Interviewer: The target is a bacterial Pleckstrin homology domain-containing protein from Pedobacter: MISKTGNALWLFKDDFKDFSVFDKIGVLFSGIKPLHTHSGIINVTNRTLVLESDADELEIPLKDITQIYLGFDEFYKRSYAKNFGAFWQPLKLTFTSSYSESEMIYLVIDYNFMYSKNEEWFNLLKNLLS

The starting design is a 94-residue minibinder: HNVKFEEEPEYLRIVTIQVFKVFAKYLAKLAADLKAAGGDKKKKIEAVIKFIKDFLAWLDKAQAKDPKASSVYNEYKDDFKEVLAKFEKALAAL

Where do they meet?

Designer: Everything said here about structures and binding is computed, not measured. The binder's strand, around residues 4 to 8, pairs with the target's strand from Thr66 to Leu70. The binder's first and third helices cover the target's Lys77, Arg78 and Phe84 and a hydrophobic helix face running from Val21 to Phe29.

Interviewer: What happens with phenylalanine in place of Asp79?

Designer: Predicted affinity is higher, and this candidate becomes the working design. The aspartate, on the third helix, touches the target's Ile25, forms a salt bridge with Lys77 and hydrogen-bonds to Ser79. The ring gives up those polar bonds and lies against the target's Val21, Lys24, Ile25, Leu28 and Ser79. Covering that largely greasy patch appears to be worth more.

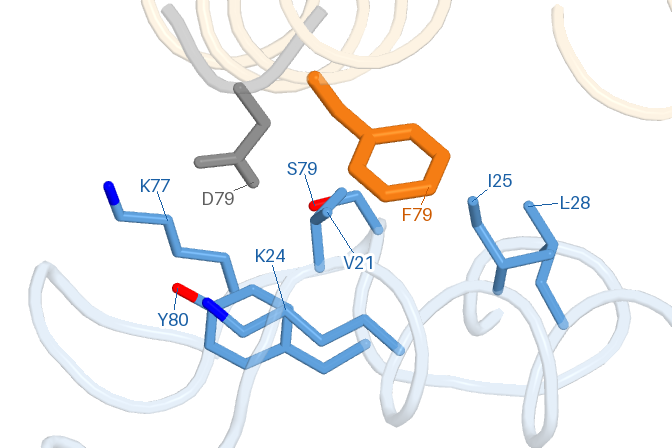
Phenylalanine (orange) in place of Asp79 (gray), with target residues including Val21, Ile25, Leu28 and Lys77 in blue. Here and below, any dashes link polar atoms that lie close in one sampled model; a bond that most other predictions lack is treated as absent in the text.

Interviewer: And arginine in place of Ile17, valine in place of Leu27 and arginine in place of Glu75?

Designer: That is expected to be a much weaker binder. No reliable bound arrangement emerges, so the new contacts are unknown. Glu75 pairs with the target's Arg78 beside Lys77, where arginine could be repelled, but the two first-helix changes may also contribute.

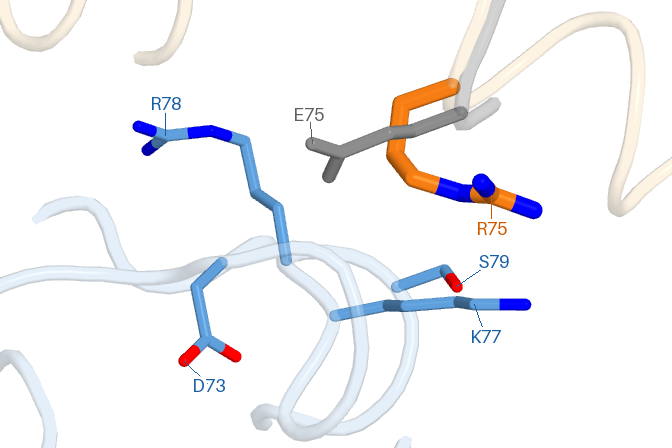
Arginine in place of Glu75, with the target's Asp73, Lys77 and Arg78.

Interviewer: What about tyrosine in place of Phe5?

Designer: Predicted affinity is lower. This strand phenylalanine nestles among the target's Ile68, Phe122, Leu125, Lys126 and Leu129. Tyrosine hydrogen-bonds to the target's backbone at Leu129 and Ser130 but loses Phe122 and Leu125, suggesting that the hydroxyl draws the ring from its hydrophobic seat.

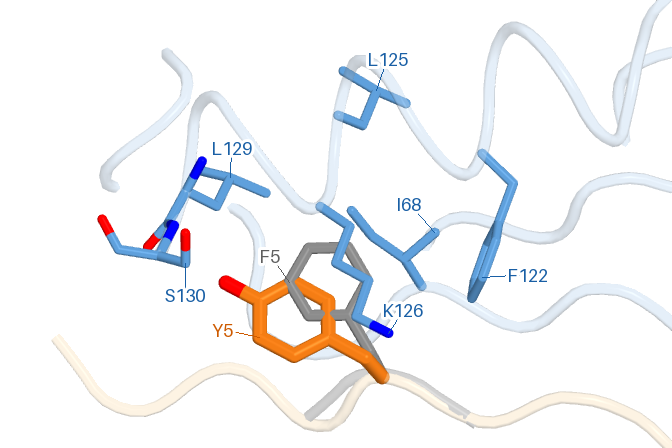
Tyrosine in place of Phe5, with the target's Ile68, Phe122, Leu125 and Leu129.

Interviewer: Aspartate in place of Glu75, with valine in place of Lys86?

Designer: The pair gives higher predicted affinity and joins the working design. Aspartate keeps glutamate's contacts, including the salt bridge to the target's Arg78. Valine, further along the third helix, retains the target's Phe22 but loses Val21. A less flexible acid or an uncharged neighbour for that ring might help; the two cannot be separated.

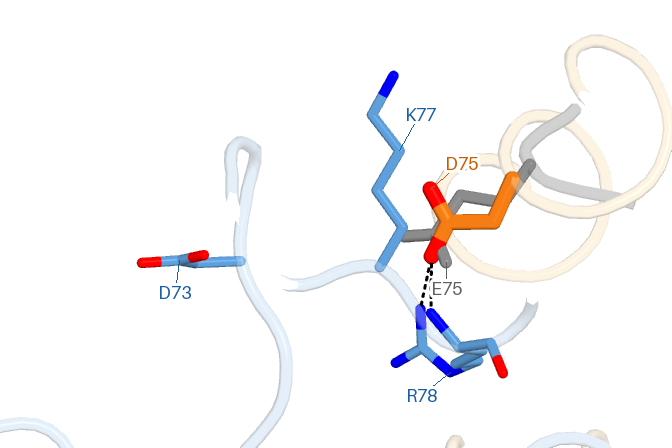
Aspartate in place of Glu75, with the target's Asp73, Lys77 and Arg78.

Interviewer: How does valine in place of Lys4 fare?

Designer: Predicted affinity is about the same, so lysine stays. Both touch the target's Gln67 and bond to Thr66 and Ile68 through the backbone, which valine supplies too.

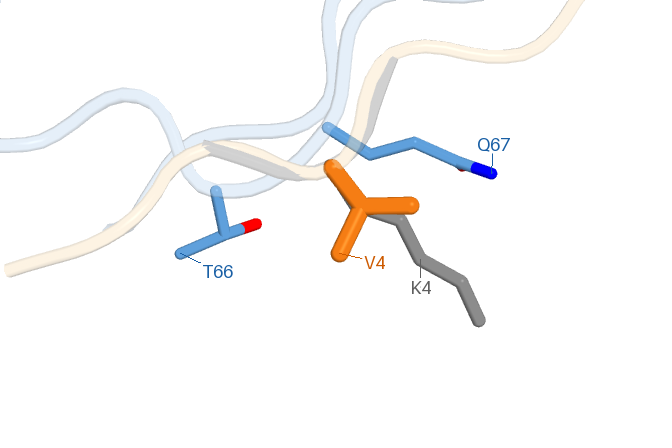
Valine in place of Lys4, with the target's Thr66 and Gln67.

Interviewer: Alanine in place of Arg13, with glutamine in place of Asp75?

Designer: This candidate is expected to be a weaker binder. Alanine loses a glancing first-helix contact with the target's Gln89. Glutamine hydrogen-bonds to the target's Arg78 and Asp73 backbone but cannot form a salt bridge. The missing negative charge is a plausible cause, though not isolated.

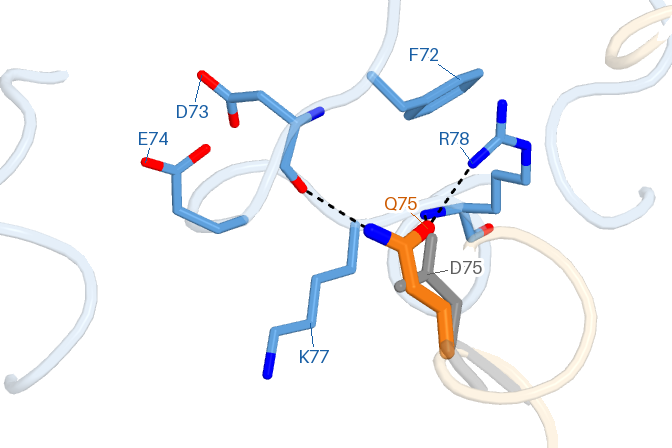
Glutamine in place of Asp75, with the target's Asp73, Lys77 and Arg78.

Interviewer: What of tyrosine in place of Phe5, plus arginine in place of both Phe20 and Leu27?

Designer: Predicted affinity comes out lower. Tyrosine again loses the target's Phe122 and Leu125. On the first helix, Arg20 adds the target's Phe84 and Phe87 to its Asn83 contact, while position 27 stops grazing the target's Phe29. Tyrosine is unfavorable alone, so the arginines' effect is unclear.

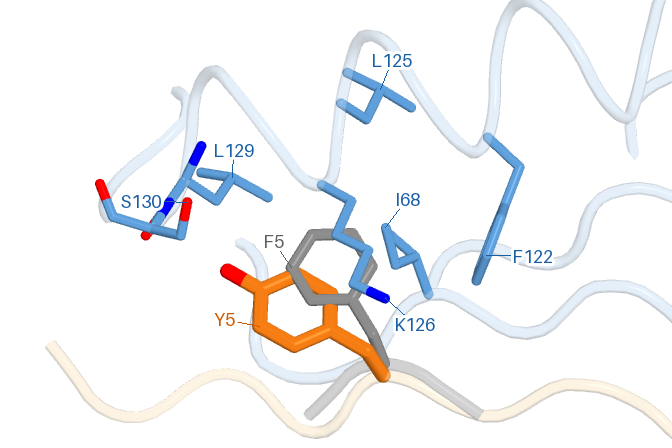
Tyrosine in place of Phe5, with the target's Phe122, Leu125, Leu129 and Ser130.

Interviewer: And tryptophan in place of Thr16?

Designer: Predicted affinity is far lower. The first-helix threonine hydrogen-bonds to the target's Arg78. Tryptophan rests against the target's Arg78 and Ala86 without that bond, and the binder's Glu8, Ile17 and Val19 each lose a contact. The ring is probably too bulky here.

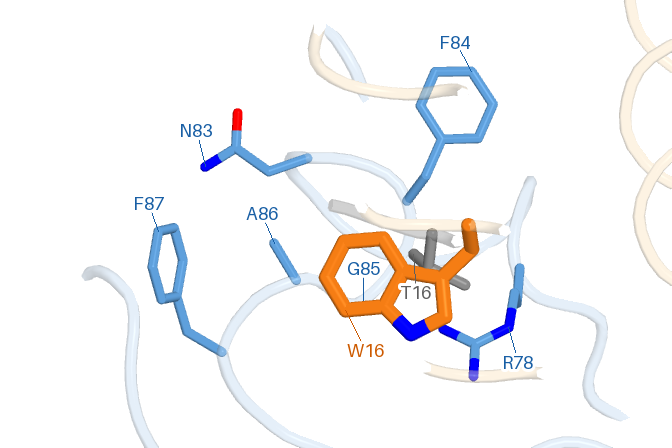
Tryptophan in place of Thr16, with the target's Arg78, Phe84 and Ala86.

Interviewer: Glutamate in place of Asp75, with serine in place of Phe79?

Designer: A much weaker binder is expected. Glutamate preserves aspartate's contacts, whereas serine hydrogen-bonds to the target's Ser79 and gives up Ile25 and Leu28. Losing the ring's hydrophobic cover is the likelier cause, consistent with the earlier single change at 79.

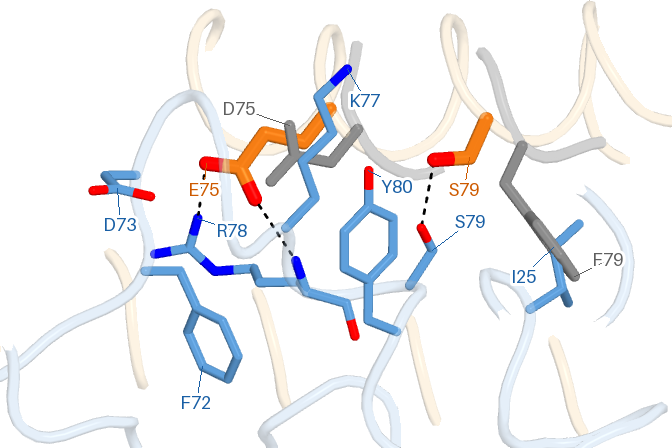
Serine in place of Phe79 and glutamate in place of Asp75, with the target's Ile25, Lys77, Arg78 and Ser79.

Interviewer: What does leucine in place of Lys4 do?

Designer: It leaves predicted affinity essentially unchanged and is not kept. The backbone bonds to the target's Thr66 and Ile68 persist, and seem to matter more than the side chain.

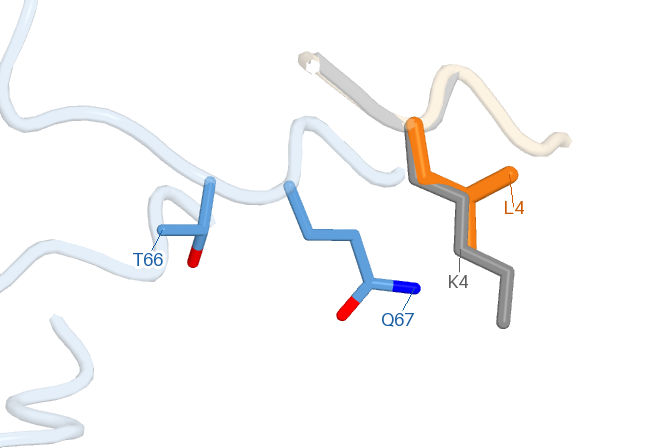
Leucine in place of Lys4, with the target's Thr66 and Gln67.

Interviewer: Tyrosine in place of Glu7?

Designer: Predicted affinity holds level, so glutamate remains. This strand residue touches the target's Phe122 near the like-charged Glu119. Tyrosine removes that charge and adds the target's Leu70, but contacts shift elsewhere, perhaps offsetting any benefit.

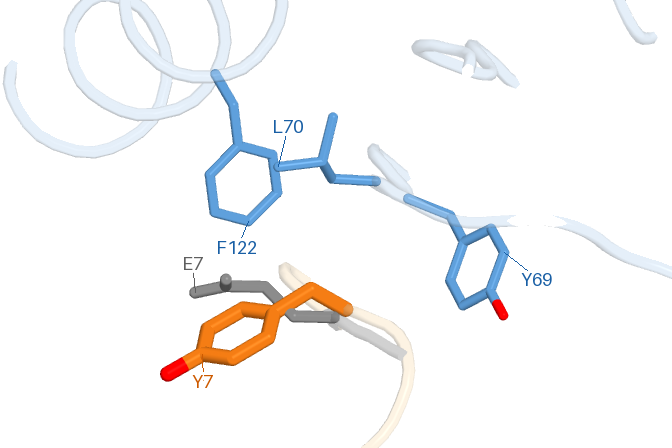
Tyrosine in place of Glu7, with the target's Tyr69, Leu70 and Phe122.

Interviewer: And isoleucine in place of Glu7?

Designer: It is expected to bind about as strongly, and the working design stands. Isoleucine also reaches the target's Leu70 and Phe122, so extra hydrophobic surface here apparently earns little.

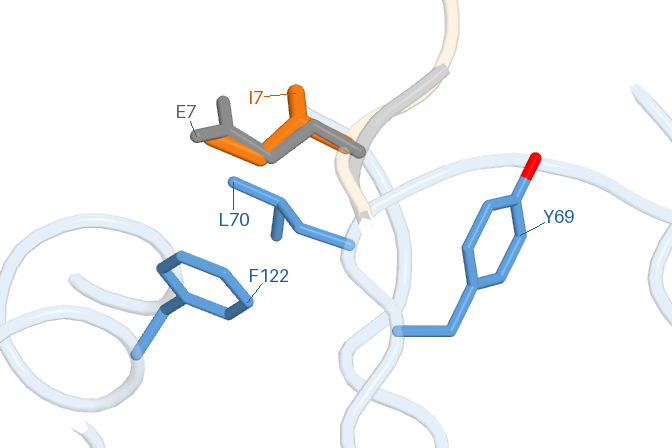
Isoleucine in place of Glu7, with the target's Tyr69, Leu70 and Phe122.

Interviewer: Aspartate in place of Lys4, with isoleucine in place of Glu8?

Designer: Together they lower predicted affinity. Asp4 keeps the strand pairing and hydrogen-bonds to the target's Gln67, while the binder's Glu6 loses its bond there. Ile8, just past the strand, gains the target's Gln89 but forfeits a salt bridge to Arg78. That loss may be responsible, though aspartate also tends to suit strands poorly.

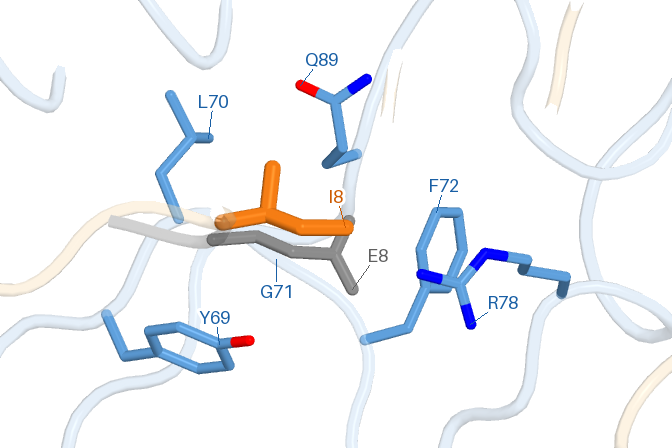
Isoleucine in place of Glu8, with the target's Leu70, Gly71, Arg78 and Gln89.

Interviewer: How about leucine in place of Phe23?

Designer: This is expected to be a stronger binder and becomes the working design. The first-helix phenylalanine contacts the target's Phe29 and Phe84, whereas leucine only brushes Phe84. Those contacts don't explain the gain. The smaller residue may let the helices settle differently, since the binder's Thr16 now meets the target's Phe84 and its Ser71 backbone bonds to the target's Arg78.

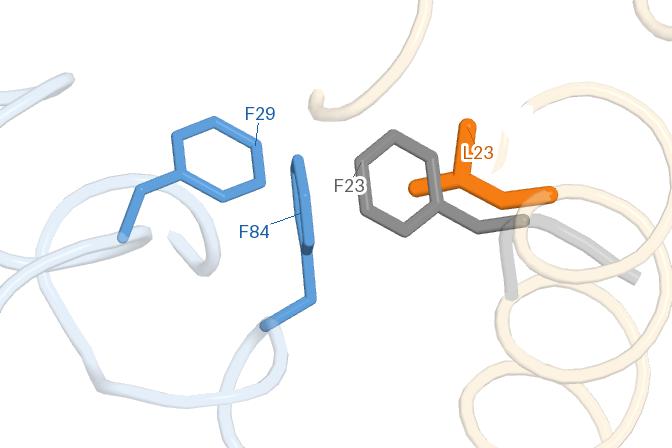
Leucine in place of Phe23, with the target's Phe29 and Phe84.

Interviewer: Asparagine in place of Phe20, arginine in place of Ser71 and asparagine in place of Lys81?

Designer: Predicted affinity is higher, and all three are carried forward. Asn20 replaces packing against the target's Asn83 with a hydrogen bond to its backbone. On the third helix, Arg71 trades the bond with the target's Arg78 for bonds to Tyr69 and the Phe72 backbone. The binder's residue 81 has no lasting target contact either way. The new hydrogen bonds may help, but no single change can take the credit.

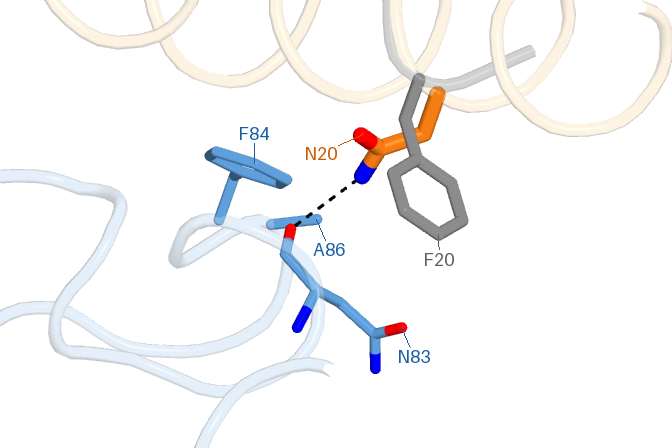
Asparagine in place of Phe20, with the target's Asn83, Phe84 and Ala86.

Interviewer: Leucine in place of Glu7, with tryptophan in place of Asp78?

Designer: This candidate has far lower predicted affinity. Leucine keeps the contacts with the target's Leu70 and Phe122. Tryptophan, on the third helix, exchanges a salt bridge with the target's Lys77 for packing on Lys24, Ile25, Lys77, Ser79 and Tyr80. The binder's Asp75 also loses its salt bridge. Since position 7 tolerates other hydrophobic residues, tryptophan is the likelier cause.

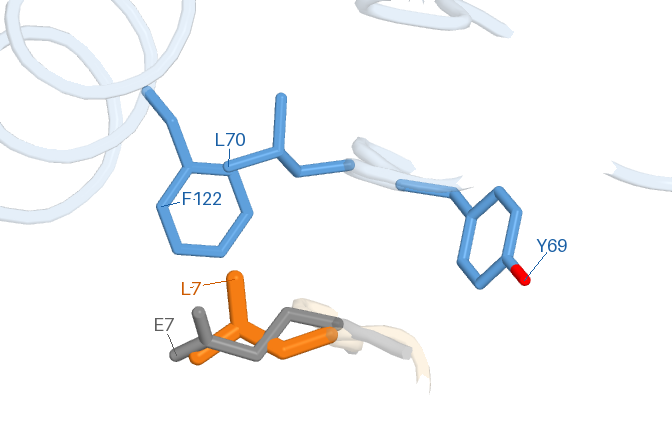
Leucine in place of Glu7, with the target's Tyr69, Leu70 and Phe122.

Interviewer: And lysine in place of both Val22 and Ala57?

Designer: Predicted affinity hardly moves, and neither is kept. These positions, on the first and second helices, make no consistent target contact before or after.

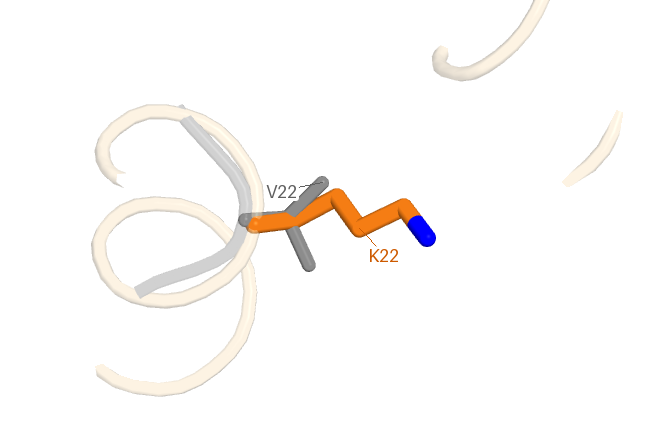
Lysine in place of Val22, with no target residue near enough to show.

Interviewer: Which candidate comes out best overall?

Designer: The working design with Asn20, Leu23, Arg71, Asp75, Phe79, Asn81 and Val86. Its predicted affinity is far higher than the starting design's, and its interface is modelled with confidence: HNVKFEEEPEYLRIVTIQVNKVLAKYLAKLAADLKAAGGDKKKKIEAVIKFIKDFLAWLDKAQAKDPKASRVYNDYKDFFNEVLAVFEKALAAL

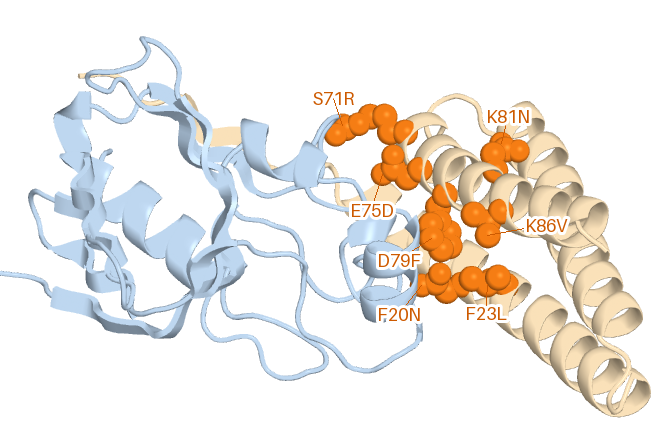
The whole final complex, with the target pale blue, the binder pale orange and side chains that differ from the start as orange spheres.

Interviewer: What does this target want from a binder?

Designer: The predictions favor a paired strand and two hydrophobic anchors: the binder's Phe5 against the target's Phe122 and Leu125, and the binder's Phe79 against the target's Ile25 and Leu28. They also favor acids at binder positions 8, 75 and 78, facing the target's Lys77 and Arg78, though that evidence comes from combined changes. The same caution applies to hydrogen-bonding side chains at 20 and 71 and valine at 86. Leucine is preferred to phenylalanine at 23, while 4 and 7 accept hydrophobic residues without gain.

They disfavor a hydroxyl on the ring at 5, small polar residues at 79, tryptophan at 16 and probably 78, and candidates that give up the salt bridges to the target's Lys77 and Arg78.